# Shaping a Minibinder Against LEA14

The target was the probable desiccation-related protein LEA14 of Arabidopsis thaliana: MASLLDKAKDFVADKLTAIPKPEGSVTDVDLKDVNRDSVEYLAKVSVTNPYSHSIPICEISFTFHSAGREIGKGKIPDPGSLKAKDMTALDIPVVVPYSILFNLARDVGVDWDIDYELQIGLTIDLPVVGEFTIPISSKGEIKLPTFKDFF

The starting design was an 80-residue minibinder: NRREELEARKAELEARREEIERAIIILMNILDALEAYMEKNDAPPSAYMYAWKIIEALKALIEMLERVLRELEEVEEELQ

A model of the two together, with the target as the first chain:
């Protein structure tokens, strides 16, 4: 006989596959700027809206990790709407201090191919109910541009 | 003295387990009803957002239930 705990776990797993949700992925990373204390990258992120209505977004939050290390985070206030049944391209600025960049280079070697984990939060303001954040998680592999690529 | 403390702890954990289990059952029923509604209608994004809120609440309740069940198992072992 299955316990309620086992039944609840199976129920959640089934709903996670049955209920459509926005998904996101990193499609490219560009080198945007080189500062005295940090490097600024521009992560190109594609986010899908599987719903038949557009989603007006109050704020997008994001956090990047690699090898268990946070390599960047930030927010985009008032980014507009996700079009119904479509993909939306987002340019996400990520400022990485040199201390983090050096640790990352030590961890992944000299080829600058990194495995990443991206958490995106899409915050909407529902009438009456208030703010709700849609979590999006993505994993993949991306090559970080080098200073030679900038110049 | 120690046995009385363990029996009181066990009773507290059992009451908490029952509250969590009731909440899980209620949320599972609500989400089934919401999903049925969304399948029959052109549901707005807010309906899907509420479904995801319920899913997150269920995940949290499942984690709480796991912790309570582990603590109950520990108390039962000490009562032997």
């Amino acid at each position: 006989m299955a316990s309620l705990l086992d039944k609840a776990k199976d129920f959640v797993a089934d709903k996670l596959t049955a209920i459509p949700k926005p998904e996101g992925s990193v499609t490219d990373v560009d080198l945007k700027d080189v500062n005295r204390d940090s490097v600024e990258y521009l992560a190109k992120v594609s986010v899908t809206n599987p719903y038949s209505h557009s989603i007006p977004i109050c704020e997008i939050s994001f956090t990047f990790h690699s090898a268990g290390r946070e390599i960047g985070k930030g927010k985009i206030p008032d980014p507009g709407s996700l079009k119904a049944k479509d993909m939306t391209a987002l340019d996400i600025p990520v400022v990485v201090p040199y201390s983090i960049l050096f640790n990352l280079a030590r961890d992944v070697g000299v080829d600058w191919d990194i495995d990443y984990e991206l958490q995106i939060g899409l915050t909407i303001d529902l009438p009456v109910v208030g703010e709700f954040t849609i979590p999006i998680s993505s994993k993949g592999e991306i090559k970080l541009p080098t200073f030679k690529d900038f110049f | 003295n120690r046995r009385e403390e363990l029996e009181a702890r066990k009773a507290e954990l059992e009451a908490r387990r029952e509250e969590i289990e009731r909440a899980i059952i209620i949320l599972m029923n609500i989400l089934d009803a919401l999903e049925a509604y969304m399948e029959k209608n052109d549901a707005p994004p807010s309906a899907y957002m509420y479904a995801w809120k319920i899913i997150e609440a269920l995940k949290a309740l499942i984690e709480m239930l796991e912790r309570v069940l582990r603590e109950l198992e520990e108390v039962e072992e000490e009562l032997q």

The site had two parts. The target's N-terminal helix offered hydrophobic L4, L5, F11, V12 and L16, interspersed with charged K9 and K15. Its loops presented P20, Y51 to I55, and a nonpolar patch of I124, L126, V129, F132 and I134. The binder's first helix lay against the target helix, while its second spanned both parts.

All structures and binding outcomes described here were computed rather than measured. Each design was made from, and compared with, the best so far, called the template.

## The nonpolar patch and the target helix

The first design combined M49→I and Y50→T in the second helix. M49 had rested against target Y51, I124, F132 and I134, and Y50 against L126 and V129. Judged against the template, the pair conferred essentially no change in predicted binding. I49 met target I124, L126, V129 and F132, whereas T50 found no steady partner. Isoleucine may have compensated by covering the surface that tyrosine vacated.

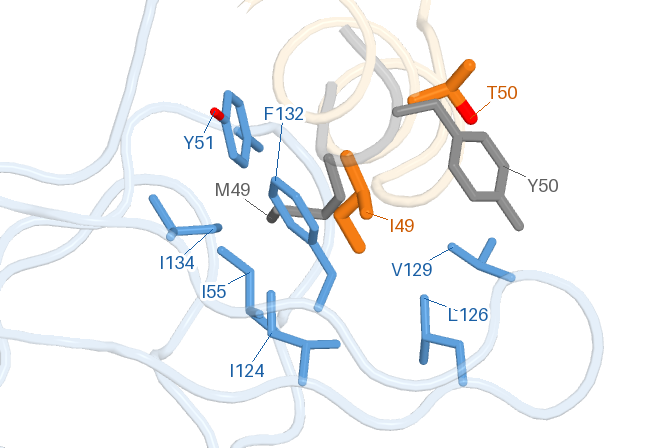
M49→I and Y50→T near target I124, L126, V129 and F132, with old side chains gray, new ones orange and target residues blue. Throughout, dashed lines are the polar contacts of just the one model drawn; the text counts only contacts that most of the models share.

The next design paired K53→I with I62→Y. K53 had touched target F132, and I62 target L5, A8 and K9. Carrying both, the binder was predicted to bind much like the template. The pose shifted: Y62 added target V12, but I53 only grazed the patch, and some packing on target K15 and L16 disappeared. Gains and losses plausibly cancelled.

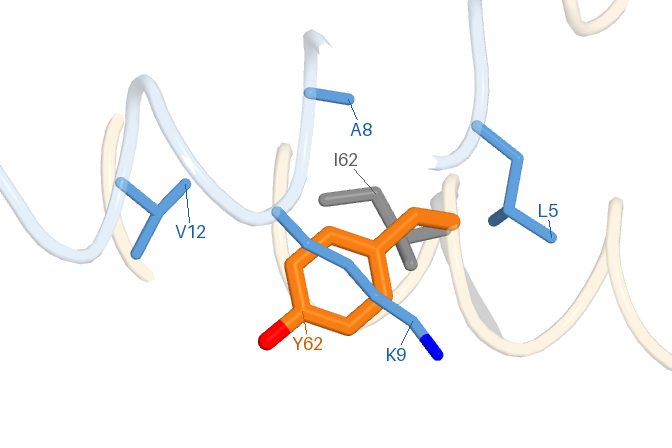
I62→Y beside target L5, A8, K9 and V12, with the old binder laid onto the new pose.

D32→N was then joined to M49→I. In the first helix, D32 had contacted target F11 and formed a salt bridge with K15, while M49 had spanned target Y51 and the patch. When the binder took on these mutations, the computed result was no real change in binding. N32 kept F11 and hydrogen-bonded to K15, and I49 kept the patch but lost Y51. Each replacement apparently preserved enough of the original chemistry.

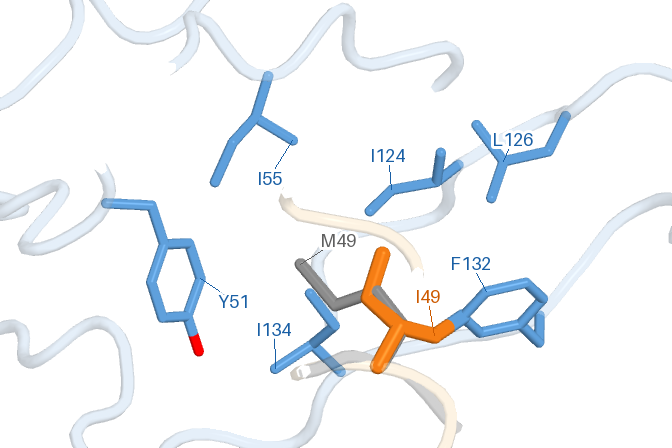
M49→I among target Y51, I124, F132 and I134.

Another design coupled M49→I with Y50→S, again replacing the large side chains that covered the target patch from I124 to I134. With these mutations, the modelled hold on the target was about the same. S50 scarcely reached target V129, but I49 covered both L126 and V129, and binder K53 hydrogen-bonded to the V129 backbone. The tyrosine ring thus seemed dispensable, at least alongside I49.

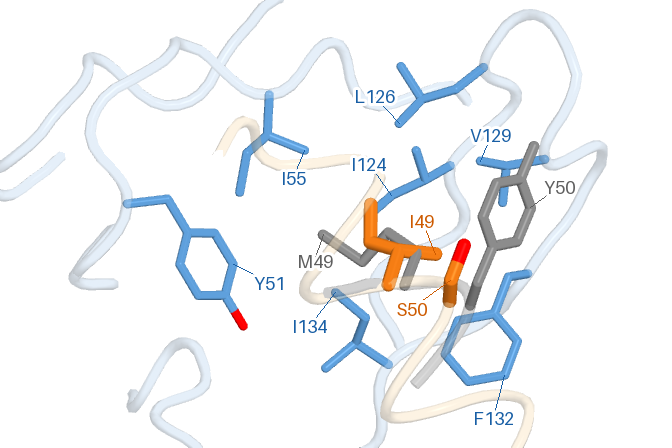
M49→I and Y50→S facing target I124, L126, V129 and F132.

## Around target F11, V12 and K15

The binder was next changed by M28→L and K59→I. M28 had lain against target A8 and F11, and K59 against V12 and L16. What followed for predicted binding was impairment. No reliable pose emerged, so contacts could not explain the result. Branched side chains may fit this helix less readily than flexible methionine and lysine, but neither mutation was tested alone.

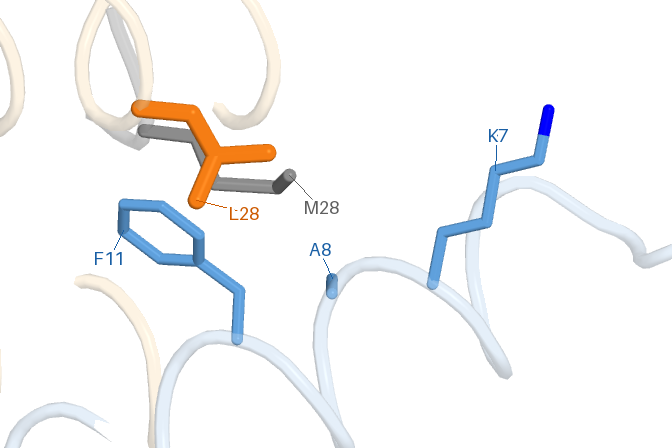
M28→L near target K7, A8 and F11.

Consider next Y48→M with I55→W. Binder Y48 had touched target P20 and Y51, and binder I55 had touched target K15 and L16. The pair did not appreciably change predicted binding. M48 retained only Y51, while W55 kept the old partners and added packing and a backbone hydrogen bond at target V12. The larger ring evidently fitted, though its gains may have been offset by losses, including the contact of binder I62 with target L5.

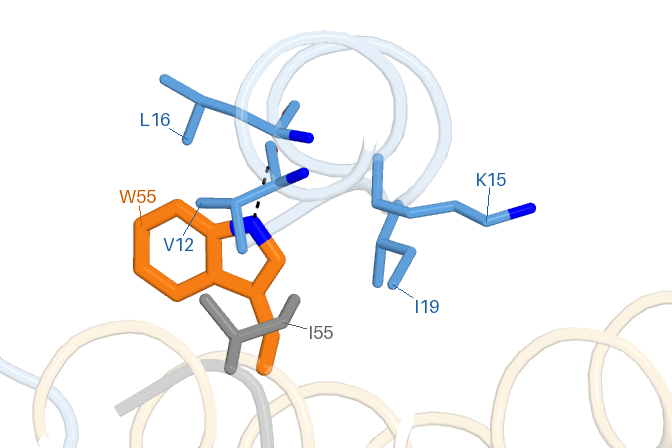
Binder I55→W beside target V12, K15, L16 and I19.

The following design carried D32→N and E35→H. Both acids had formed salt bridges with target K15, and D32 had also leaned on F11. Relative to the template, the mutations conferred slightly improved predicted binding. N32 and H35 each hydrogen-bonded to K15, N32 kept F11, and H35 reached target I19. Neutral polar groups seemed sufficient for the lysine, with the histidine ring perhaps adding useful packing. This design became the template.

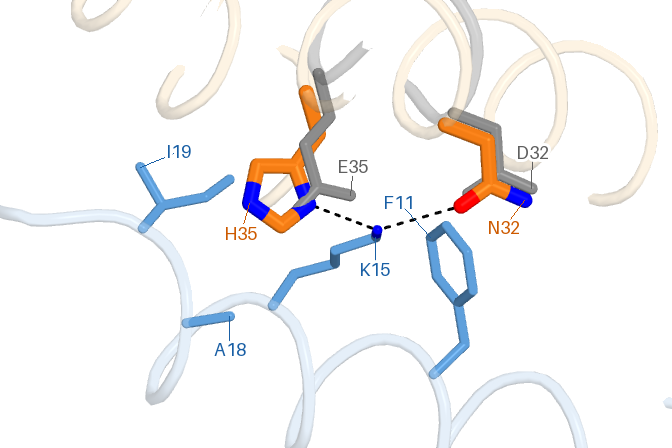
D32→N and E35→H with target F11, K15, A18 and I19.

## The edges of the site and the region around target P20

I24→M and Y50→K altered opposite ends of the interface. I24 had touched target L4, whereas Y50 had no lasting contact in this template. Carrying the pair, the design was probably no different a binder, according to the prediction. M24 merely brushed target L4 and A8, and K50 lay against V129. Binder M49 lost target I134 and binder K53 lost F132, suggesting that packing had been redistributed to little effect.

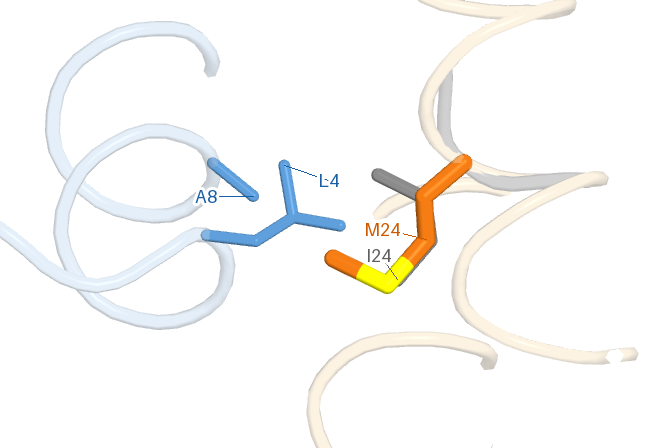
I24→M near target L4 and A8.

D42→L and A43→Y fell in the loop between the binder's helices. D42 had hydrogen-bonded to target S52, and A43 had skimmed S52 and H53. On taking these mutations, the binder showed no clear change in computed binding. L42 rested on S52, and Y43 settled against target P20 and Y51. Binder Y48 left P20 for target I55, I124 and I134, so the new ring may largely have taken over an existing role.

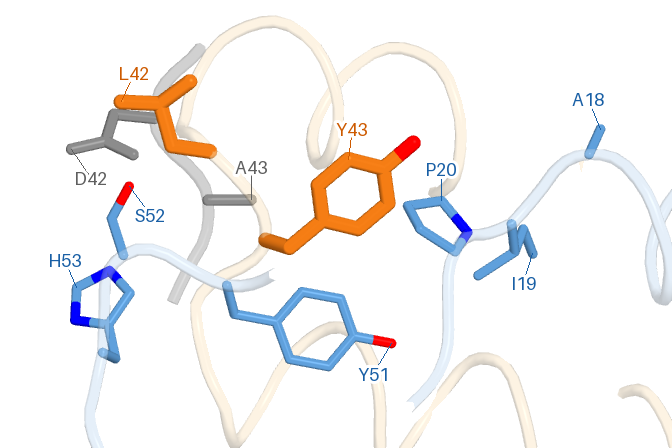
D42→L and A43→Y beside target P20, Y51, S52 and H53.

The next mutations were D42→N, at the hydrogen bond to target S52, and W52→Y, whose tryptophan had lain on target K21. With them, the predicted grip was effectively unchanged. Y52 contacted target I19, P20 and K21 and hydrogen-bonded to the backbone of I19 and P20. N42 lost the loop's hydrogen bond and binder M49 left target I124, which may have balanced those gains.

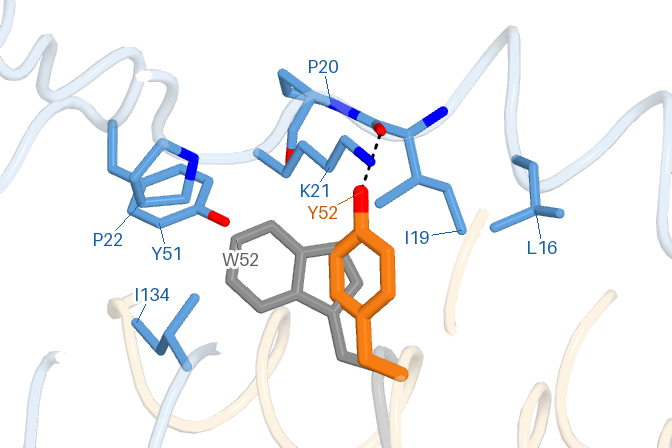
W52→Y among target I19, P20, K21 and Y51.

## The start of the second helix and the target's Y51 loop

The binder was then altered by S46→W and Y48→I. S46 had hardly reached target L126, and Y48 had covered P20 and Y51. A slight enhancement of predicted binding followed. W46 only grazed target V129, while I48 met Y51 and F132. Elsewhere, binder W52 gained target P135, and binder K53 hydrogen-bonded to the backbone of target E131. The benefit may have come from a resettled helix, since the mutated residues' own contacts explained little. Both mutations entered the template.

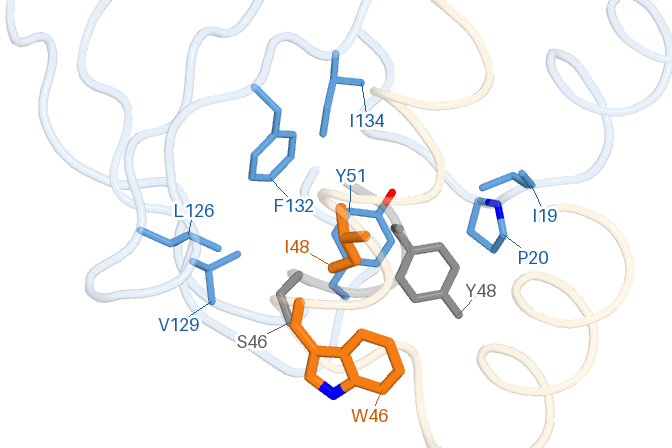
S46→W and Y48→I near target P20, Y51, L126, V129 and F132.

Take now I48→Y with M49→I. I48 had contacted target Y51 and F132, and M49 target V129 and F132. The pair made little difference to expected binding. Y48 touched only Y51, while I49 spread over target I124, L126, F132 and I134. Binder W52 lost target L16 and I134, possibly cancelling the broader coverage of the patch.

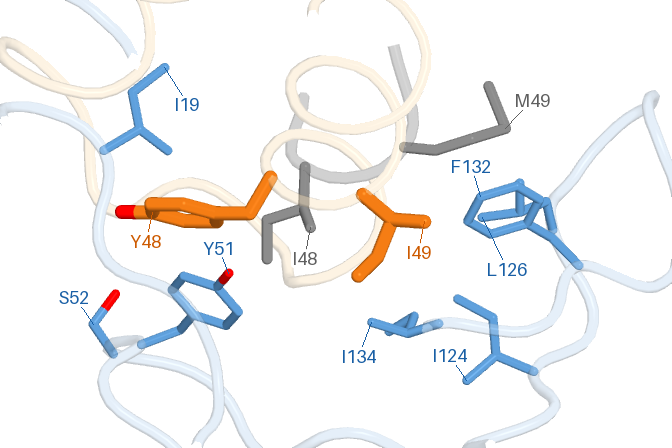
I48→Y and M49→I with target Y51, I124, L126, F132 and I134.

P45→T was also paired with M49→I. P45 had sat against target H53, and M49 against V129 and F132. Compared with the template, these mutations conferred no notable change in modelled binding. T45 hydrogen-bonded to the backbone of target S54, and I49 added I124. Binder K53 lost its bond to target E131, so one polar interaction may simply have replaced another.

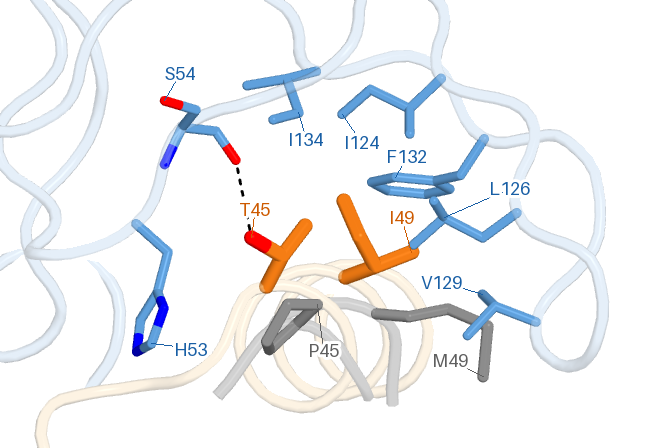
P45→T and M49→I beside target H53, S54, I124, V129 and F132.

P45→V was combined with I48→Y. P45 had touched target H53, and I48 target Y51 and F132. Carrying both, the design was predicted to be a stronger binder than the template. V45 nestled against target Y51 and I55, and Y48 again covered P20 and Y51. Binder W46 reached target P127, and binder D42 hydrogen-bonded to target H53. Valine resembles threonine in shape but is wholly nonpolar, which probably suited this surface. The earlier I48→Y design had brought no gain, but it also carried M49→I, so neither mutation could take sole credit. Both were kept.

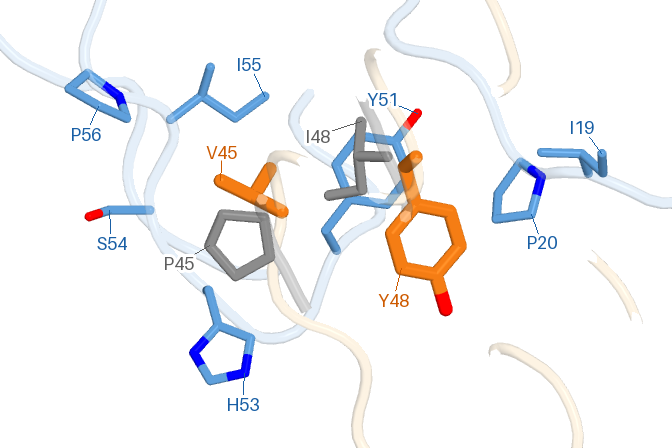
P45→V and I48→Y facing target P20, Y51, H53 and I55.

## The interface as a whole

This last design was the best overall and was predicted to bind far better than the start, although the modelled interface was only moderately certain. It carried D32→N, E35→H, P45→V and S46→W, with tyrosine restored at position 48.

Its sequence was: NRREELEARKAELEARREEIERAIIILMNILNALHAYMEKNDAPVWAYMYAWKIIEALKALIEMLERVLRELEEVEEELQ

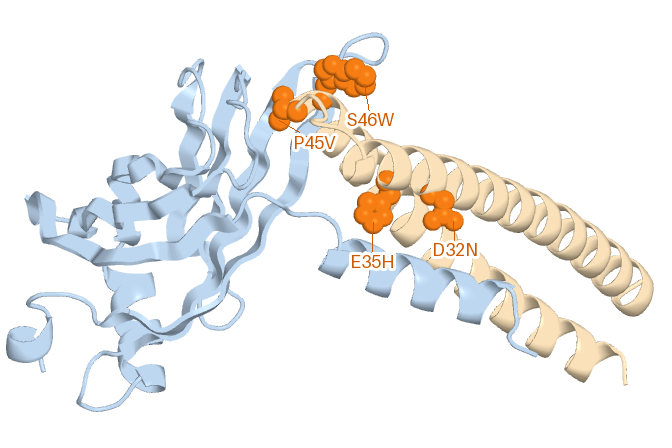
The final complex, with the target pale blue, the binder pale orange and side chains that differ from the start as orange spheres.

Along the target helix, the predictions favored a nonpolar binder face, with I24, I25, M28, L31, L58, I62 and L65 covering target L4, L5, A8, F11 and V12. Polar partners served the lysines: binder N32 and H35 for target K15, and binder E66 for target K9. At the target's loops, they favored a small hydrophobic residue at binder position 45 together with tyrosine at 48, in a design carrying W46. Position 49 accepted methionine or isoleucine against the patch, and position 52 accepted tryptophan or tyrosine, both aromatic hydrogen-bond donors, near target P20.

The combination to avoid was M28→L with K59→I. Larger rings at binder positions 43, 55 and 62 made new contacts but brought no predicted gain in the pairs tested, so added bulk had to be weighed against the contacts lost elsewhere.